# Questions for a Nanobody Facing a RelE/ParE Family Toxin

The target is a type II toxin-antitoxin system RelE/ParE family toxin from the PVC group, and the binder is a nanobody.

Target sequence: MGLTFVRENANNTNARSVMAAVKVVMYKEDDESVPLLEWLDDVQPRKAIAKCIVLVDLLKQFGPDLHRPHADFLRDGIHELRTHYMSVQYRMLYFFHKQTAVITHGLIKPGKQVLPKEIDLAVQRKKKFEIAPKKHTHEE

Starting nanobody, the first baseline: EVQLVESGGGQVETGGSLRLSCQASGSSFDDMLFAWFRQRPGKEREFVATIEPDEDDTTYGSSVKGRFTISRDNAKSTVYLQMNSLKPEDTAVYYCYAVNVLGSSWGQGTQVTVSS

Predicted complex (target, then binder):
């Protein structure tokens, strides 16, 4: 049932989600707060929230294979999920750790670039997560 | 859960055209993002096109941009992929994918074969 079963299902076209095997979790701070969830609570348009949730599902399905226009690489192991609504540009920053994508936080892009401070924050959270993954994991 | 059934696949010569259909059944068609993905022989799956709910914004993979057009007909609960200027490299199983806040679903796929 173990490795042999997994290999047999990998050859089946219907096993795409199993082969992707990318888990998506949210970064959790030392104080147990979950920055992504707090940010989503503040996003006003319900359609913008819905589009962000759809991006999380796309990340689950495609993992590292998710590219523009829905995702892109920034720097230092930090990637962005990308969407817009009514000319507002929404981003959720994430990184990979083994078979898991970890979303550090969301933001509204104020201009043509994600501000360096937001990327630095994601890098800081990545470092904290890598030291103590279980402590900094929130699962939905 | 929404169920998706693709149709319109088949065999076509290089330079030809096909239109794929994805019939959705169940609720929530209007609030779903739809996409087409494909899996070429021996390759990993790849993104082809998306169409957003409500605003009909579309996006395309680089290998199909300019040749393929995704569209939707909310009245018929159907998503289309118009494939023009087909190449042998477009030979693949094409999958319809739908997602909203309630969840996601894949179709069973439809085979497209482009002969030289």
């Amino acid at each position: 049932m173990g490795l042999t079963f997994v290999r047999e299902n990998a050859n089946n076209t219907n096993a795409r989600s199993v082969m992707a095997a990318v888990k998506v979790v949210m970064y959790k701070e030392d104080d147990e707060s979950v920055p992504l969830l707090e940010w989503l609570d503040d996003v006003q348009p319900r359609k913008a929230i819905a589009k962000c949730i759809v991006l999380v599902d796309l990340l689950k399905q495609f993992g590292p294979d998710l590219h523009r226009p829905h995702a892109d690489f920034l720097r230092d192991g930090i990637h962005e999920l990308r969407t817009h609504y009514m000319s507002v540009q929404y981003r959720m920053l994430y990184f990979f750790h083994k078979q898991t994508a970890v979303i550090t936080h969301g933001l509204i892009k104020p201009g043509k670039q994600v501000l360096p401070k937001e990327i630095d924050l994601a890098v800081q959270r990545k470092k904290k997560f890598e030291i103590a993954p279980k402590k900094h994991t929130h699962e939905e | 859960e929404v169920q998706l059934v693709e149709s319109g696949g088949g065999q076509v010569e290089t330079g030809g055209s096909l239109r794929l259909s994805c019939q959705a059944s169940g609720s929530s068609f209007d609030d779903m993002l739809f996409a087409w993905f494909r899996q070429r022989p021996g390759k990993e799956r790849e993104f082809v096109a998306t169409i957003e709910p409500d605003e009909d914004d579309t996006t395309y993979g680089s290998s199909v941009k300019g040749r393929f057009t995704i569209s939707r007909d909310n009245a018929k609960s159907t998503v289309y992929l118009q494939m023009n200027s087909l190449k042998p490299e477009d030979t693949a199983v094409y999958y319809c994918y739908a997602v909203n806040v309630l969840g996601s679903s894949w179709g069973q796929g439809t085979q497209v074969t482009v002969s030289s």

Every structure and every binding outcome here is a computer prediction; nothing has been measured.

## CDR1, CDR3 and CDR2 of the starting design

Start in CDR1, counting residues straight along each chain. Would the D30→E + F34→M mutant be preferred over the baseline for engaging the target?

Result: No; neither is predicted to bind better, so the baseline stays. D30→E keeps the negative charge and adds a little length, while F34→M trades an aromatic ring for a flexible hydrophobic chain. Neither the old residues nor the new ones have a reliably modelled position against the target, so the contacts cannot explain the tie.

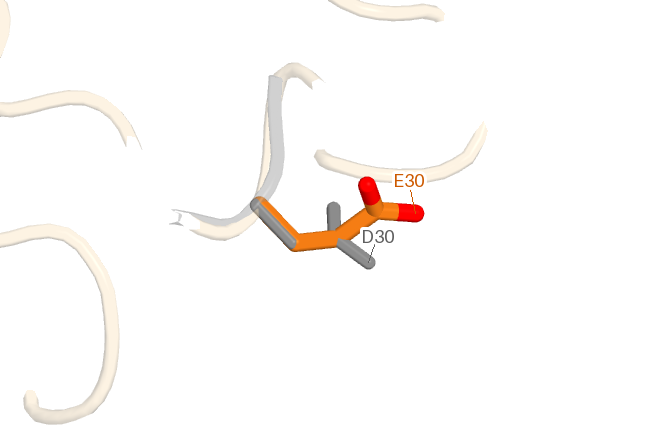
Close-up of D30→E + F34→M, old side chains gray and new ones orange, with the earlier binder laid onto the new pose and no target residue (blue elsewhere) near enough to be drawn. In every panel, a dashed line is a polar contact in that particular model; some don't hold up in repeat predictions, and the text doesn't count them.

Now CDR3. With Y97→G + V99→A, does the binder become less sticky toward the target?

Result: Yes, less sticky, by prediction, and the baseline is kept. Glycine removes the whole tyrosine side chain, and alanine trims valine. The loss of side-chain surface may be the cause, but no dependable contacts are modelled before or after, and the pair does not show which substitution matters.

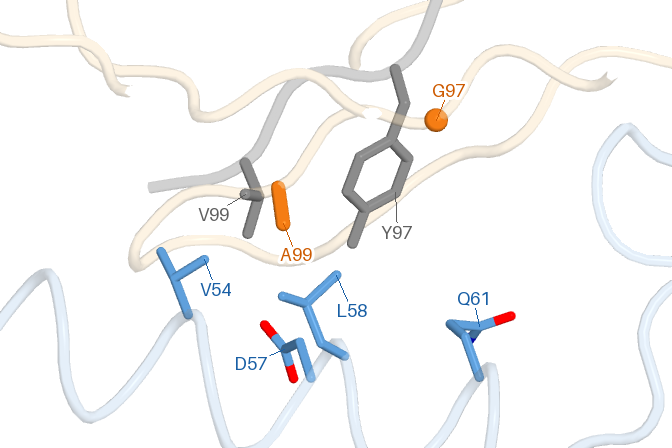
Close-up of Y97→G + V99→A beside target residues V54, D57, L58 and Q61.

Over to CDR2. Does E52→D push the affinity of the binder up or down?

Result: Neither direction, it seems, in the prediction; the baseline remains. Aspartate carries the same negative charge on a shorter side chain, which may be why little changes. With no trustworthy placement for either residue, that stays a guess.

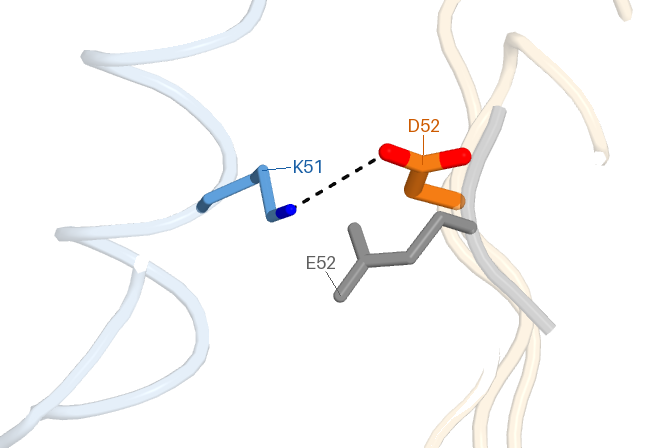
Close-up of E52→D beside target residue K51.

## CDR1 and CDR3 together

What if one residue changes in each of two loops? Would the L33→Y + V99→G mutant be preferred over the baseline?

Result: Yes, it is predicted to bind far better, and it becomes the new baseline. In CDR1, Y33 now packs against target V54 and hydrogen-bonds to target H70. In CDR3, G99 only just reaches V54. Before, neither position had a dependable contact. Tyrosine plausibly suits this spot because it offers both a ring for the valine and a polar hydroxyl near the histidine. The two substitutions came together, though, so G99 may matter too.

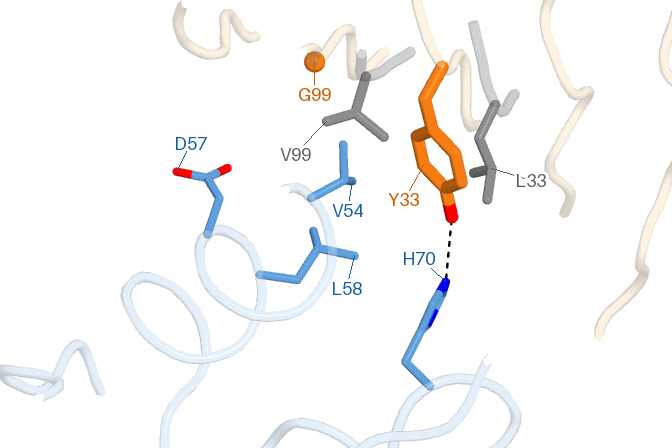
Close-up of L33→Y + V99→G beside target residues V54, D57, L58 and H70.

## CDR2 position 57 and the CDR3 loop

In this baseline, binder D57 lies in CDR2. If it becomes isoleucine, D57→I, is the binder less sticky toward the target?

Result: Yes, less sticky, the model predicts, so the baseline stands. The aspartate hydrogen-bonds to target H84. The isoleucine still packs against H84, but its hydrocarbon side chain cannot form that bond, a likely reason for the loss. The whole pose also shifts, so other changes may contribute.

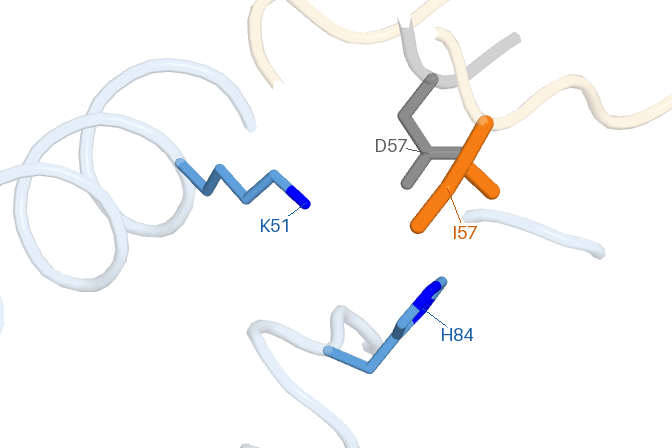
Close-up of D57→I beside target residues K51 and H84.

What about L102→H in CDR3: does it push affinity up or down?

Result: Neither direction, as far as the prediction can tell, and the baseline is unchanged. Leucine is greasy and histidine polar, yet neither keeps a steady contact with the target. A side chain that touches little probably has little to lose, even though the pose moves somewhat.

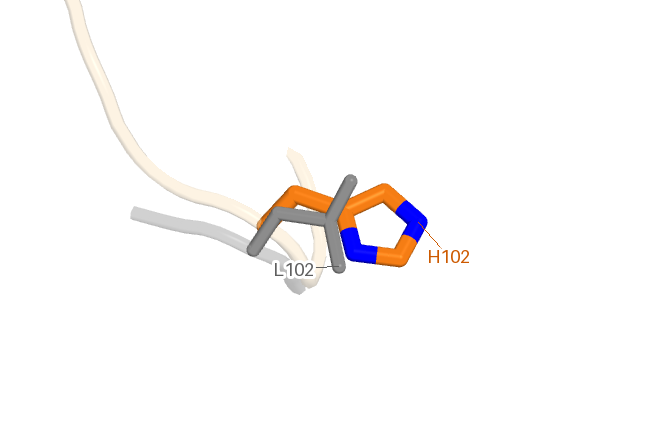
Close-up of L102→H, with no target residue near enough to be drawn.

Now join the two loops. Would the D57→N + Y97→R mutant be preferred over the baseline?

Result: No, the baseline is predicted to bind far better and is retained. Binder Y97 had packed against target V54 and L58 and hydrogen-bonded to target D57. R97 instead forms salt bridges with target E8 and D57, while N57 swaps the H84 hydrogen bond for a marginal touch on K51. The new charge pairs apparently do not repay the lost hydrophobic packing, but the pose is a different one and the blame cannot be divided.

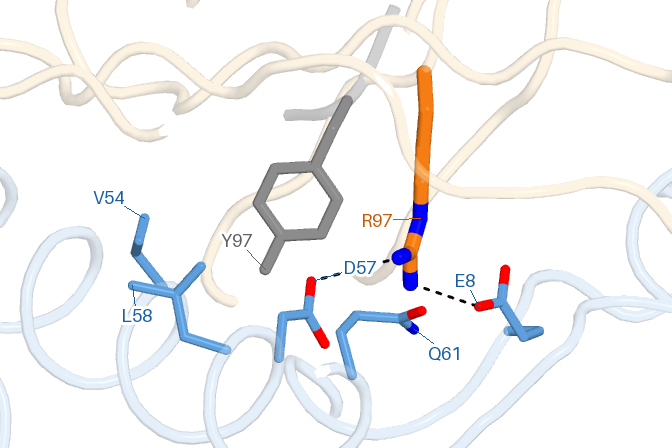
Close-up of Y97→R, from the D57→N + Y97→R mutant, beside target residues E8, V54, D57, L58 and Q61.

Suppose position 97 stays hydrophobic. With Y97→L + N100→G, does the binder become less sticky?

Result: Yes, much less sticky, by prediction; the baseline holds. L97 keeps the packing on target L58 but loses V54 and the hydrogen bond to target D57. G100, like N100 before it, makes only faint contact. Elsewhere in a shifted pose, binder P53 gains packing on K47 and S104 now meets target D57, but V101 loses I53 and S104 loses its hydrogen bond to Q61. Leucine's lack of a polar group probably hurts, though N100→G is not ruled out.

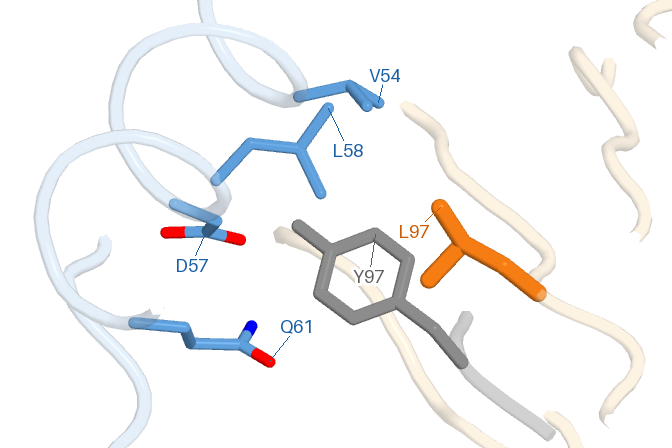
Close-up of Y97→L, from the Y97→L + N100→G mutant, beside target residues V54, D57, L58 and Q61.

## CDR1 position 33 with CDR3

Take both tyrosines away. Does Y33→P + Y97→K push the affinity up or down?

Result: Down, and by a large predicted margin, so the baseline remains. Y33 had supplied its contacts with V54 and H70, and Y97 its contacts with V54, L58 and target D57. The mutant has no dependable pose. Neither proline nor lysine has an aromatic ring to replace what was there, a likely part of the loss, but the pair does not reveal each share.

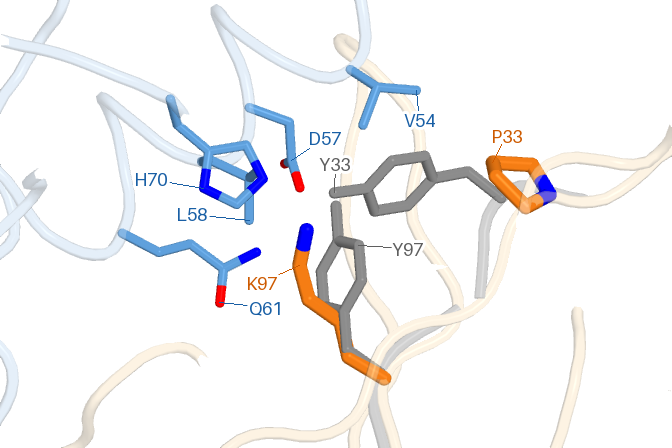
Close-up of Y33→P + Y97→K, laid onto the earlier design's pose, beside target residues V54, D57, L58, Q61 and H70.

Would larger rings do? Is the Y33→W + V101→F mutant preferred over the baseline?

Result: No, the baseline is predicted to bind far better and stays. Y33 had its V54 packing and H70 hydrogen bond, and V101, in CDR3, packed against target A50 and I53. No reliable placement survives for W33 or F101. Both replacements are bulkier, so crowding is possible, but which one does the harm is unknown.

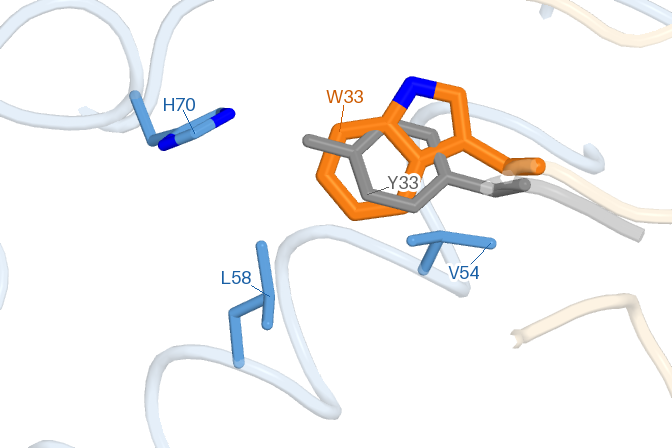
Close-up of Y33→W, from the Y33→W + V101→F mutant, beside target residues V54, L58 and H70.

## CDR2 position 53 and CDR3 position 101

P53 in CDR2 has no steady contact in the baseline. With P53→M, does the binder become less sticky?

Result: No, it becomes stickier, according to the prediction, and this mutant is the new baseline. M53 grazes target A50 and K51, and methionine's longer, flexible hydrophobic chain may help it get there. Yet the pose shifts and binder D54 loses a salt bridge with K47, so the listed contacts do not fully account for the gain.

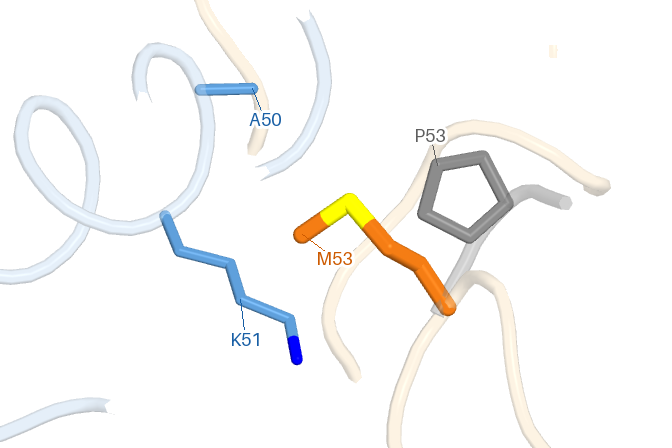
Close-up of P53→M beside target residues A50 and K51.

Return to CDR3 with a single substitution. Does V101→W push affinity up or down?

Result: Up, in the prediction, and the mutant becomes the baseline. V101 packed against target A50 and I53; W101 packs against R46 and A50. The pose shifts, and S104 gives up its hydrogen bond to Q61. The broad aromatic surface of tryptophan, able to rest against both arginine and alanine, probably outweighs those losses.

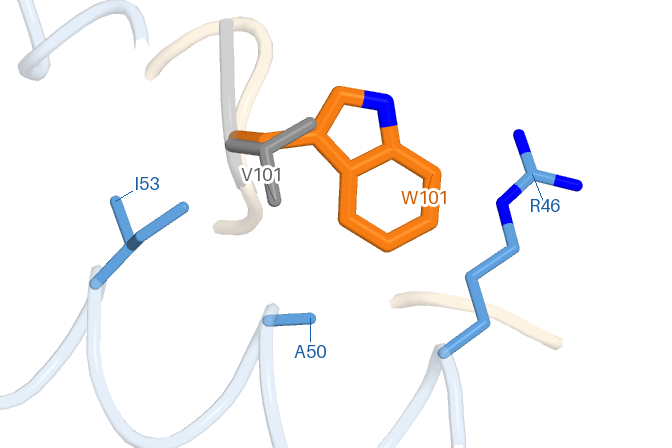
Close-up of V101→W beside target residues R46, A50 and I53.

## CDR3 position 97 and CDR2 position 57, one at a time

Position 97 again, now alone. Would the Y97→V mutant be preferred over the baseline?

Result: No, the baseline is predicted to bind far better and is kept. Y97 still packs against target V54 and L58 and hydrogen-bonds to target D57, whereas V97 has no trustworthy placement. Valine is hydrophobic but small, with neither ring nor hydroxyl, which plausibly leaves too little to hold this site.

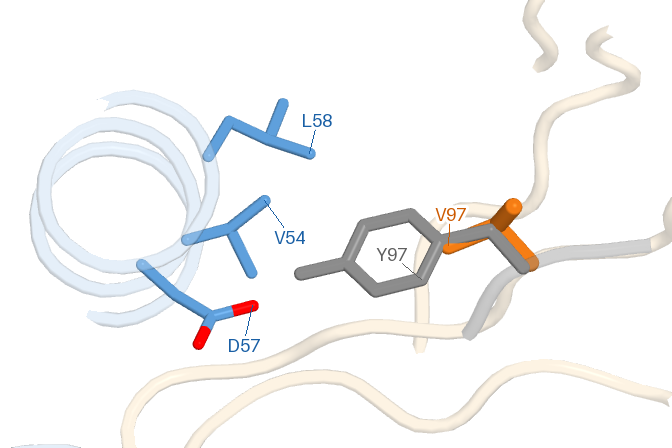
Close-up of Y97→V, laid onto the earlier design's pose, beside target residues V54, D57 and L58.

And Y97→R by itself: does the binder become less sticky?

Result: Yes, far less sticky, the model predicts; the baseline stays. The same tyrosine contacts are at stake, and the arginine has no dependable pose. Its positive charge could in principle attract target D57, but it seems a poor stand-in for a ring against V54 and L58. Here the substitution is harmful without any partner.

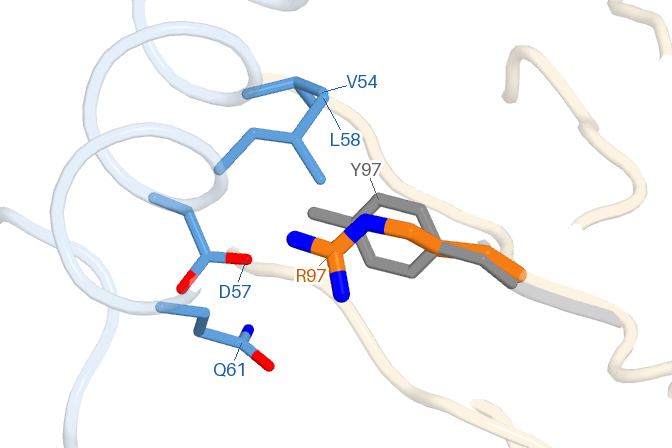
Close-up of Y97→R, laid onto the earlier design's pose, beside target residues V54, D57, L58 and Q61.

Finally, binder D57 once more. Does D57→P push affinity up or down?

Result: Down, by a large predicted margin, and the baseline is unchanged. D57 both hydrogen-bonds to and packs against target H84; P57 only brushes it. Proline's side chain cannot make the hydrogen bond, the likeliest reason. In the shifted pose, M53 and D54 gain packing on K47, which does not appear to compensate.

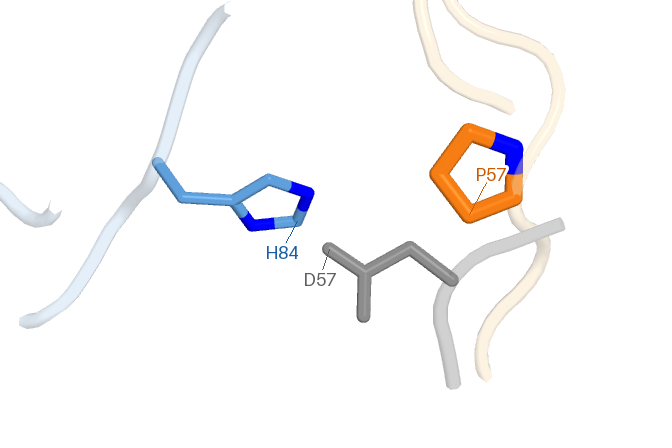
Close-up of D57→P beside target residue H84.

The overall best is therefore the V101→W mutant, which also carries L33→Y, V99→G and P53→M. It is predicted to bind far better than the starting nanobody.

Final nanobody: EVQLVESGGGQVETGGSLRLSCQASGSSFDDMYFAWFRQRPGKEREFVATIEMDEDDTTYGSSVKGRFTISRDNAKSTVYLQMNSLKPEDTAVYYCYAGNWLGSSWGQGTQVTVSS

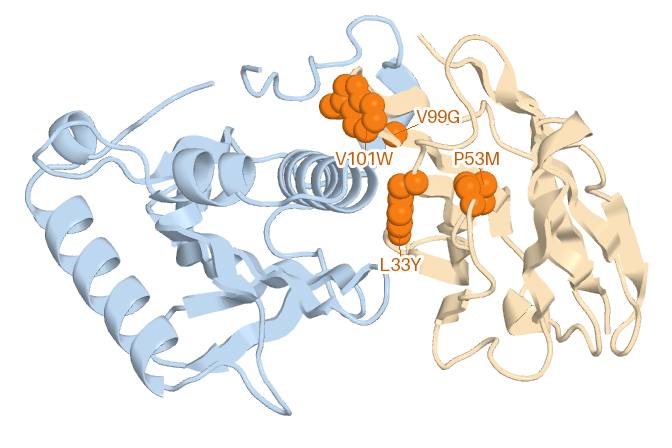
The whole final complex, target pale blue and binder pale orange, with the side chains that differ from the start as orange spheres.

## What this target wants from a binder

The predictions favor tyrosine at position 97, where a ring meets target V54 and L58 and a polar group meets target D57. Valine and arginine each do far worse alone; leucine, lysine and glycine also lose, but in pairs. Phenylalanine was not tried, so ring and hydroxyl remain unseparated.

At position 33, tyrosine suits V54, K51 and H70. Its gain came with V99→G, and the losses of proline and tryptophan also came in pairs, so this lesson is less certain.

At position 57, keep aspartate for H84: isoleucine and proline both do worse alone. At 101, tryptophan against R46 and A50 is favored over valine. Methionine at 53 is favored over proline, for reasons the contacts only partly show.

The target's positive patch calls for acidic side chains: in the final model, binder D31 pairs with R46, E52 with K47 and K51, and D54 with K47. E52→D made no difference, but only in the unreliably posed starting design. Framework F37, R45 and W106 pack against F62, and F47 against P69 and H70; these went untested.

Avoid swapping Y97 for a small or charged residue, or removing the polar group at 57. Watch E44 too: it sits near target D65, and like charges repel.